Side-chain replacements in an antibody Fv against a PaaI family thioesterase

The target was a bacterial PaaI family thioesterase: MLAKMLRGEAPPPPIAQTLGFVWTVVEPGRAVCEMEAAPRLGNLVGALHGGVLCTLADAAMGAAHAAMLADGESNTTVELKINFLRPVQKGRLRAVATVLKQGRSLAYAECEVQDQDQELVAKVSGTFIVLRGPAPGPDLGADRS

The starting Fv, with heavy and light chains each numbered sequentially, was: VH: QVQLVQSGAEVKKPGASVKVSCKASGYTFTSYSIHWVRQAPGQGLEYMGWISPNDGDTNYAQKFQGRVTMTRDTSISTVYMEVRRLRSDDTAVYYCATITQSRSVWGQGTLVTVSS VL: DIVMTQSPSSLSASVGDRVTITCRASQNIYNNLHWYQHEPGKAPKLLIYAANRLEGGVTSRFSGSGSGTDFTLTISTLQPEDFATYYCLQLGGFPLTFGGGTKVDIK

Modelled complex:
């Protein structure tokens, strides 16, 4: 699915469309995902919801890892930890992800979320797993090829 | 540097077929699908469909389904777009392009003129 | 198909004018929208992607705004080289669809 989107064969996944984020760089082991903070994504005090930052960082790390994989392989997130370092109310955000280690099946990645002045907003780490064989689709029972 | 270079202009009679080539260079050919867009004289841009260079999969806009065939030759990094049973309203400049959410690279265009 | 309604279809303006062009999508396309500049005899040129992101090498006189269904391209200070036809393109669903175009004539 990510490969189809990157080739221009499919729109971004629903979550990217819902939150309005775009992958601006995707290369083996590195990716950048960007979005605009919007009032509709705010928490109770008007700052961007922490879950949105998690999603942006997960999307960046997942793409950085997926770009390292061979045809027929896919990935999924095993865990993710985020430290929120600065509140965000508006402006452009960049999630810059790097895969630091790829083992046999597990990868460790990090991501920095930066504001338009390149100030650190959040620091994220995650573990990803390589899946071999047909990936589950939206219609899981039928997608066994 | 990414570049798409198309074949030259063609003049055809109604009922004939035309096959336009689009050669990619400056990037890994299988990384981006090739989209086709045309513009008839005095008209706007009209989307036709795409071909995946990775596996040859295609998707055609409904207006062109059944008349347009896209193929590729990965050994020379080239895609082809063929329009069959040409009509005078198929006269247009045909463009190939890579189009993603954040990227767009276009060929120079190929004029196809259909006249009796 | 997602219909893109672009307006106006043409306009005349003077050098230095602020020009706005709009596109309305028939359904939510989020930010999946390109703006193109097209001169006869040349390939279309990408100006704006993701509704509001300026393509590298494009003058900052161009800006995009909007999301969902309503989108605007703005030329802040029209220059003689901005004579062209402008198109929006939605990438939110297949088939991709263009707006009808806006021809900008410089007086």
């Amino acid at each position: 699915m990510l490969a189809k989107m990157l080739r221009g064969e499919a729109p971004p996944p629903p979550i990217a469309q819902t939150l309005g984020f775009v992958w601006t760089v995707v290369e083996p082991g590195r990716a950048v995902c960007e979005m605009e903070a919007a009032p509709r994504l705010g928490n109770l005090v008007g700052a961007l919801h922490g879950g949105v930052l998690c999603t942006l960082a997960d999307a960046a790390m997942g793409a950085a890892h997926a770009a390292m994989l061979a045809d027929g392989e896919s990935n999924t997130t095993v865990e993710l930890k985020i430290n929120f370092l600065r509140p965000v109310q508006k402006g452009r955000l960049r999630a810059v992800a790097t895969v630091l280690k790829q083992g046999r099946s597990l990868a460790y990645a990090e991501c920095e979320v930066q504001d338009q002045d390149q100030e650190l907003v959040a620091k994220v780490s995650g573990t990803f797993i390589v899946l071999r064989g047909p990936a589950p689709g939206p219609d899981l029972g039928a997608d066994r090829s | 540097q990414v570049q798409l270079v198309q074949s030259g202009a063609e003049v055809k009679k109604p009922g004939a077929s035309v096959k336009v080539s689009c050669k990619a260079s400056g990037y890994t050919f299988t990384s981006y699908s090739i989209h086709w867009v045309r513009q008839a004289p005095g008209q706007g841009l009209e989307y036709m469909g795409w071909i995946s260079p990775n596996d040859g999969d295609t998707n055609y806009a409904q207006k062109f389904q059944g008349r347009v065939t896209m193929t590729r030759d990965t050994s020379i990094s080239t895609v082809y777009m063929e329009v069959r049973r040409l009509r005078s309203d198929d006269t247009a400049v045909y463009y190939c392009a890579t189009i993603t959410q954040s990227r767009s690279v276009w060929g120079q265009g190929t004029l196809v003129t259909v006249s009796s | 198909d997602i219909v893109m309604t672009q307006s106006p279809s043409s306009l005349s303006a003077s050098v230095g004018d602020r020009v706005t062009i709009t596109c309305r999508a028939s359904q939510n396309i989020y930010n999946n929208l390109h703006w193109y500049q097209h001169e006869p005899g040349k390939a279309p040129k990408l100006l704006i992607y993701a509704a509001n992101r300026l393509e590298g090498g494009v003058t900052s006189r161009f800006s995009g705004s909007g999301s969902g269904t309503d989108f605007t391209l703005t030329i802040s200070t029209l220059q003689p080289e901005d004579f062209a036809t402008y198109y929006c393109l939605q990438l939110g669903g297949f088939p991709l669809t263009f707006g009808g175009g806006t021809k900008v004539d410089i007086k």

All structures and binding effects described here were predicted by computation, and none was measured.

1. The heavy S31E variant was predicted to keep about the affinity of the starting design, which remained the baseline. Serine and glutamate alike only grazed target L6 and R7 from CDR-H1. Placing an acid near that arginine produced no salt bridge.

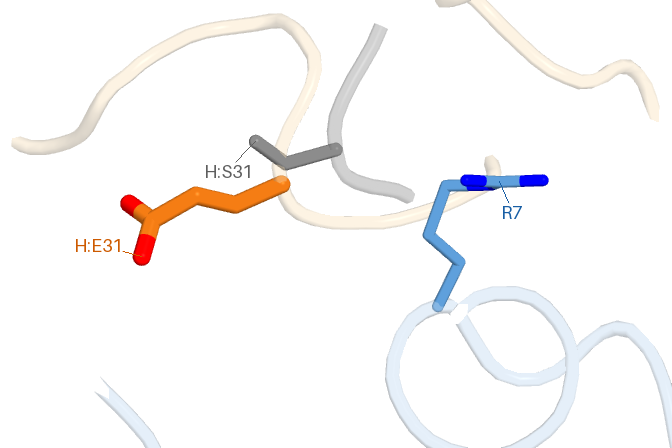
Heavy S31E beside target R7, with the old side chain gray, the new one orange and the target's residues blue. These views use one predicted model apiece and draw its polar contacts as dashes; the description keeps to bonds found in a majority of the models.

2. In predicted binding, heavy T100E was a large step backward from the baseline. The CDR-H3 threonine had rested against target G8, whereas the variant could not be placed reliably on the target. Packing against glycine means approaching the backbone closely, so a longer, charged side chain probably fitted poorly.

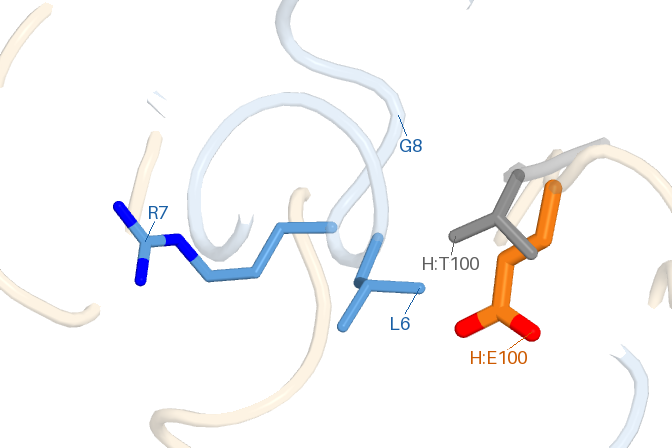
Heavy T100E with target L6, R7 and G8.

3. Heavy W50K left the modelled hold on the target far looser. The CDR-H2 tryptophan had lain against target E9, and with lysine no dependable binding arrangement emerged. Although lysine can pair with glutamate, its flexible chain apparently could not stand in for a broad, rigid ring.

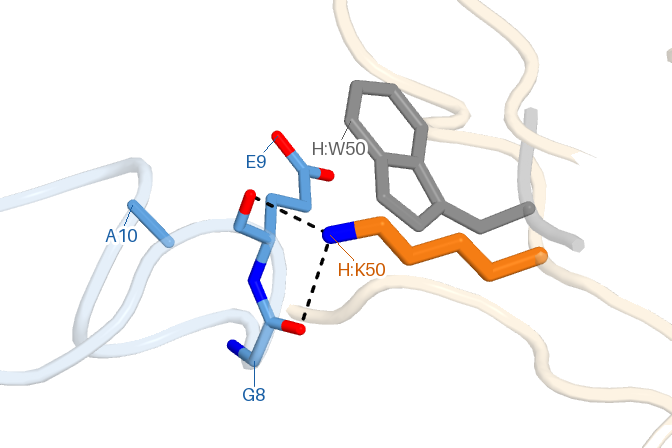
Heavy W50K with target G8, E9 and A10.

4. Heavy S31E, heavy N54Y and light N52S were assessed together, and the verdict was a predicted gain. Heavy Y54 packed against target R7, as the asparagine had, and heavy E31 stayed peripheral. Light S52 kept a faint contact with target E36 but no longer brushed target R92. An aromatic face can suit arginine, but neither heavy N54Y nor light N52S was tested alone, so the credit belonged to the set. This variant became the baseline.

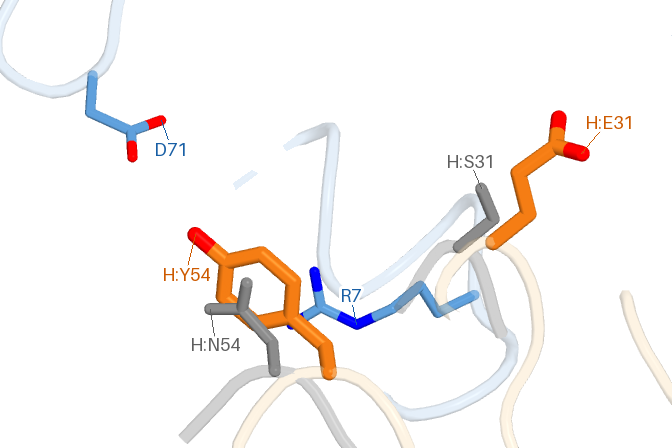
Heavy N54Y and S31E with target R7 and D71.

5. Once heavy Q101P was in the sequence, computed affinity was lower. Proline preserved the glutamine's packing against target P12 and added target M5, while heavy T100 gained contact with target G8. These contacts did not explain the loss, although proline may have constrained the CDR-H3 backbone unfavorably.

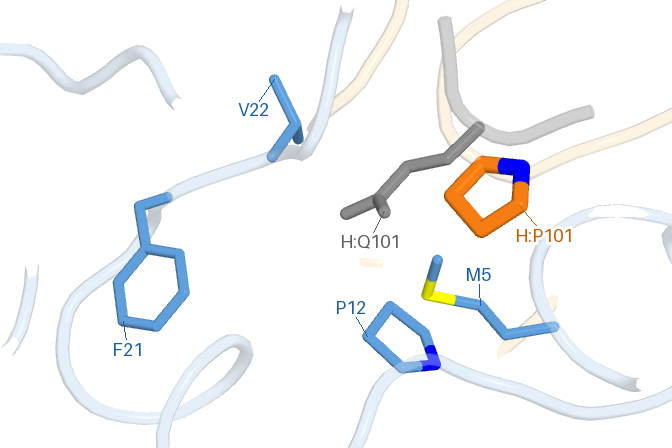
Heavy Q101P with target M5, P12, F21 and V22.

6. Light R53K was expected to make a poorer binder than the baseline. The CDR-L2 arginine had packed against target E34 and R92 and formed a salt bridge with that glutamate. Lysine lost these interactions but still held a positive charge near target R92. A new salt bridge between heavy D57 and target K4 apparently did not compensate.

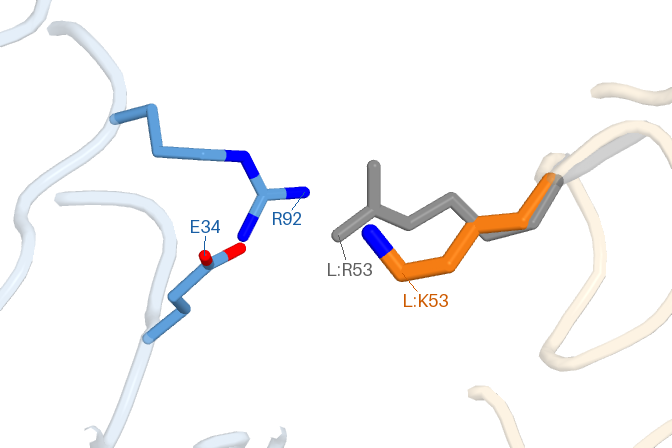
Light R53K with target E34 and R92, the old binder laid onto the new pose.

7. The light Y49R variant lost predicted affinity. This framework tyrosine had skimmed target V22, T24 and E34, while arginine skimmed only T24 and formed no salt bridge with E34. Such faint contacts explained little, though the ring may have helped to shape the binding surface.

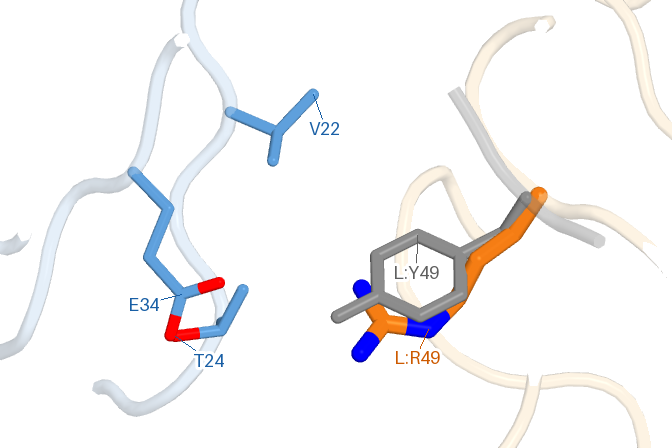
Light Y49R with target V22, T24 and E34.

8. In computed binding, the combination of heavy Y54T, heavy Q101E and light R53P was a major setback. The old residues had engaged target R7, P12 and the E34/R92 pair, respectively, and the variant had no trustworthy placement. Lost packing, the added acid or proline's backbone restriction could each have contributed.

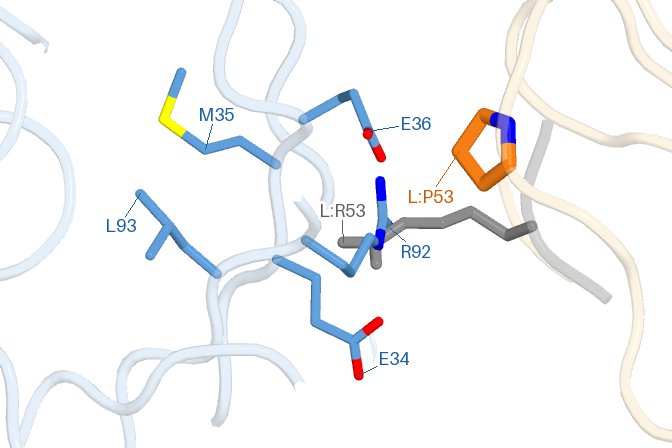
Light R53P with target E34, M35, E36, R92 and L93.

9. Heavy E31Y left the predicted grip looser than that of the baseline. Tyrosine grazed target L6 and R7, as glutamate had, and just reached target P28. The larger side chain thus added no firm packing, but the contacts did not reveal why it did worse.

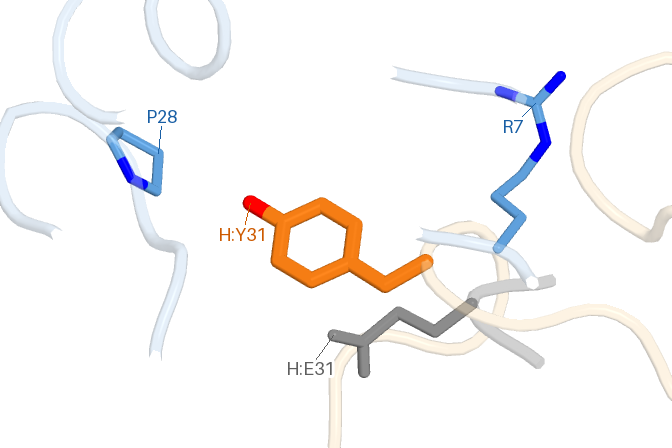
Heavy E31Y with target R7 and P28.

10. For heavy S52N, the computed verdict was a loss. Asparagine retained the serine's hydrogen bond to target E9 and also packed against target R7, while heavy Y54 lost its own packing on that arginine. The larger residue may have displaced a more useful contact made by its CDR-H2 neighbor.

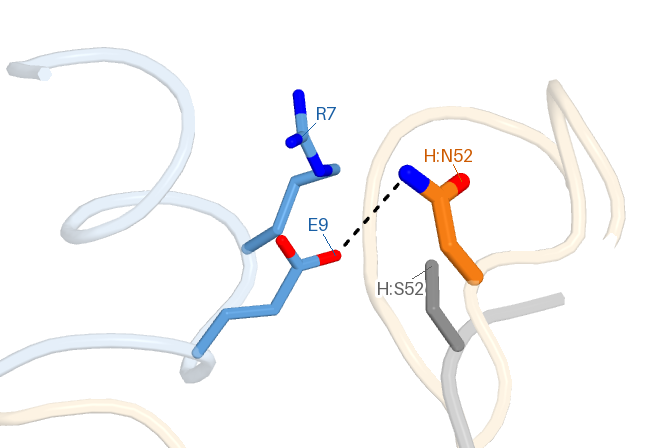
Heavy S52N with target R7 and E9.

11. With light L91S in place, predicted affinity was essentially unchanged, and the baseline was retained. Both leucine and serine made only glancing contact with target P11. Tolerance of such different side chains suggested that this CDR-L3 position contributed little.

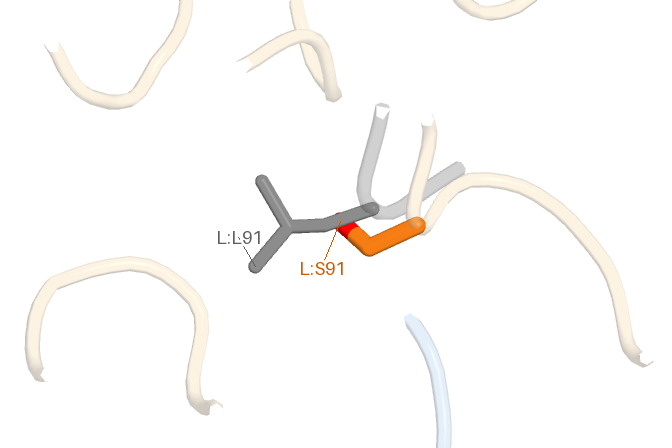
Light L91S, with no target residue close enough to be drawn.

12. Light R53F was expected to give a better binder, and it became the baseline. Phenylalanine gave up the salt bridge to target E34 but kept the packing against target E34 and R92, extending it to target V22 and M35. The like-charge pairing with target R92 disappeared. Light S52 also gained a backbone hydrogen bond with that arginine, and heavy T100 settled against target G8. Taken with the lysine result, this suggested that these target strands rewarded broad packing more than positive charge.

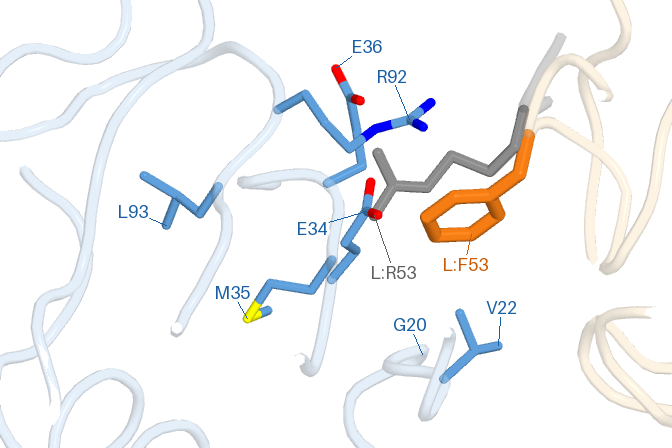
Light R53F with target residues including V22, E34, M35 and R92.

13. The variant combining heavy S102I, heavy R103T and light N32T kept about the same predicted affinity and was not carried forward. Heavy I102 lost the serine's hydrogen bond to the target W23 backbone, but packed against target V22 as well as T24. Heavy position 103 had no stable target contact before or after. Light T32 exchanged a hydrogen bond to target Q17 for packing against target P12 and Q17. Elsewhere, light Y30 and N31 gained contacts while heavy T100 and light Y49 lost theirs, so the effects may have cancelled.

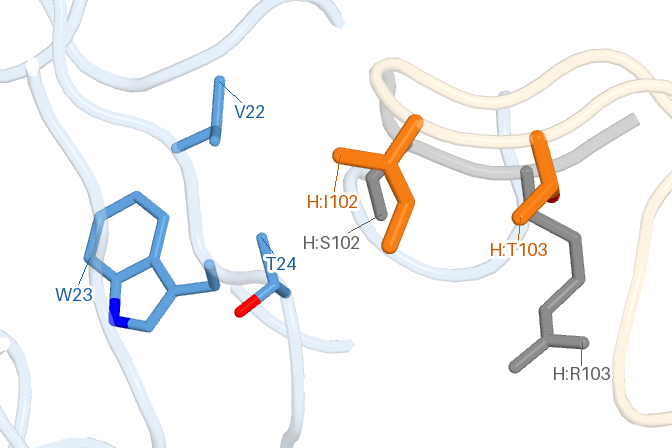
Heavy S102I and R103T with target V22, W23 and T24.

14. In modelled binding, heavy T100N was neither a gain nor a loss, and threonine stayed. Packing against target G8 gave way to a hydrogen bond with the target L6 backbone. The contrast with glutamate suggested that this position accepted compact, uncharged polar residues.

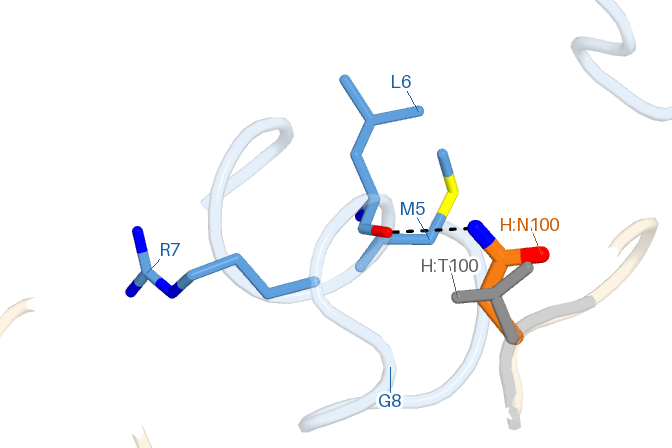
Heavy T100N with target M5, L6, R7 and G8.

15. Heavy T100N, heavy Q101H and light G92L together left the predicted hold about as it was, and the baseline stood. Heavy N100 traded target G8 for packing and a backbone hydrogen bond at target L6. Heavy H101 kept contact with target P12, added target M5 and hydrogen-bonded to the target W23 backbone. Light L92 reached target P11, where glycine had made no lasting contact, and heavy Y54 met target D71. However, heavy S102, light N32 and light S52 lost their hydrogen bonds, which may have offset the additions.

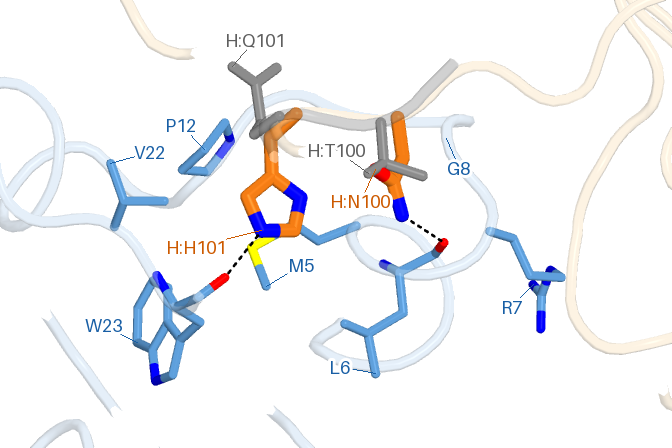
Heavy Q101H and T100N with target residues including M5, L6, G8, P12 and W23.

16. Heavy S33L, heavy H35F and light Y30L together were expected to make a far poorer binder, for which no convincing complex emerged. Heavy S33 had hydrogen-bonded to target E9 and, backbone to backbone, to target R7. Heavy H35 had bonded to the target G8 backbone, and light Y30 had leaned on target Q17. Nonpolar side chains probably disrupted the heavy chain's polar network, although no single replacement could be blamed.

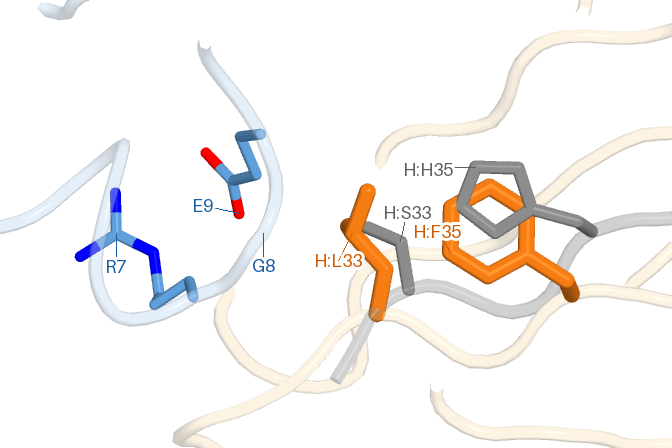
Heavy S33L and H35F with target R7, G8 and E9.

The best design was variant 12, carrying heavy S31E, heavy N54Y, light N52S and light R53F. It was predicted to bind far better than the start, with moderate confidence in the modelled interface.

Its sequence was: VH: QVQLVQSGAEVKKPGASVKVSCKASGYTFTEYSIHWVRQAPGQGLEYMGWISPYDGDTNYAQKFQGRVTMTRDTSISTVYMEVRRLRSDDTAVYYCATITQSRSVWGQGTLVTVSS VL: DIVMTQSPSSLSASVGDRVTITCRASQNIYNNLHWYQHEPGKAPKLLIYAASFLEGGVTSRFSGSGSGTDFTLTISTLQPEDFATYYCLQLGGFPLTFGGGTKVDIK

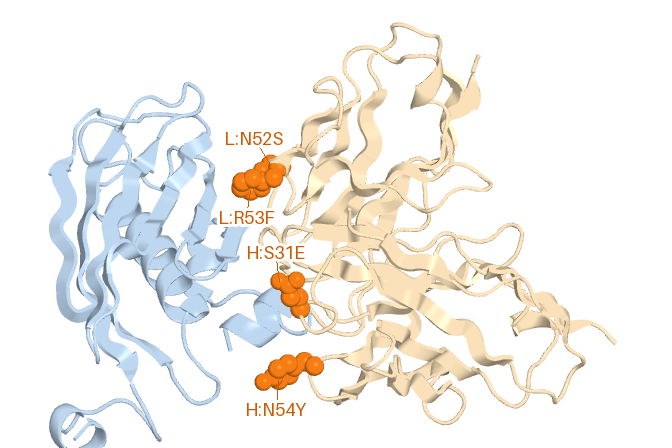
The whole final complex, with the target pale blue, the binder pale orange and side chains that differ from the start as orange spheres.

Around the target's R7–E9 stretch, the predictions favored small hydrogen-bonding residues at heavy 33 and 52, histidine at heavy 35, and aromatic rings at heavy 50 and 54. The evidence for heavy 33, 35 and 54 came only from combined replacements. In CDR-H3, they favored a compact neutral residue at heavy 100 and glutamine over proline at heavy 101, against target P12. On the target strands, they favored phenylalanine at light 53 and the original tyrosine at light 49.

The replacements to avoid were those that put lysine or arginine in place of a ring at heavy 50 or light 49, lysine at light 53, glutamate at heavy 100, tyrosine at heavy 31, or extra bulk among the residues hydrogen-bonding to target G8 and E9. Adding contacts at the expense of several existing hydrogen bonds brought no predicted benefit.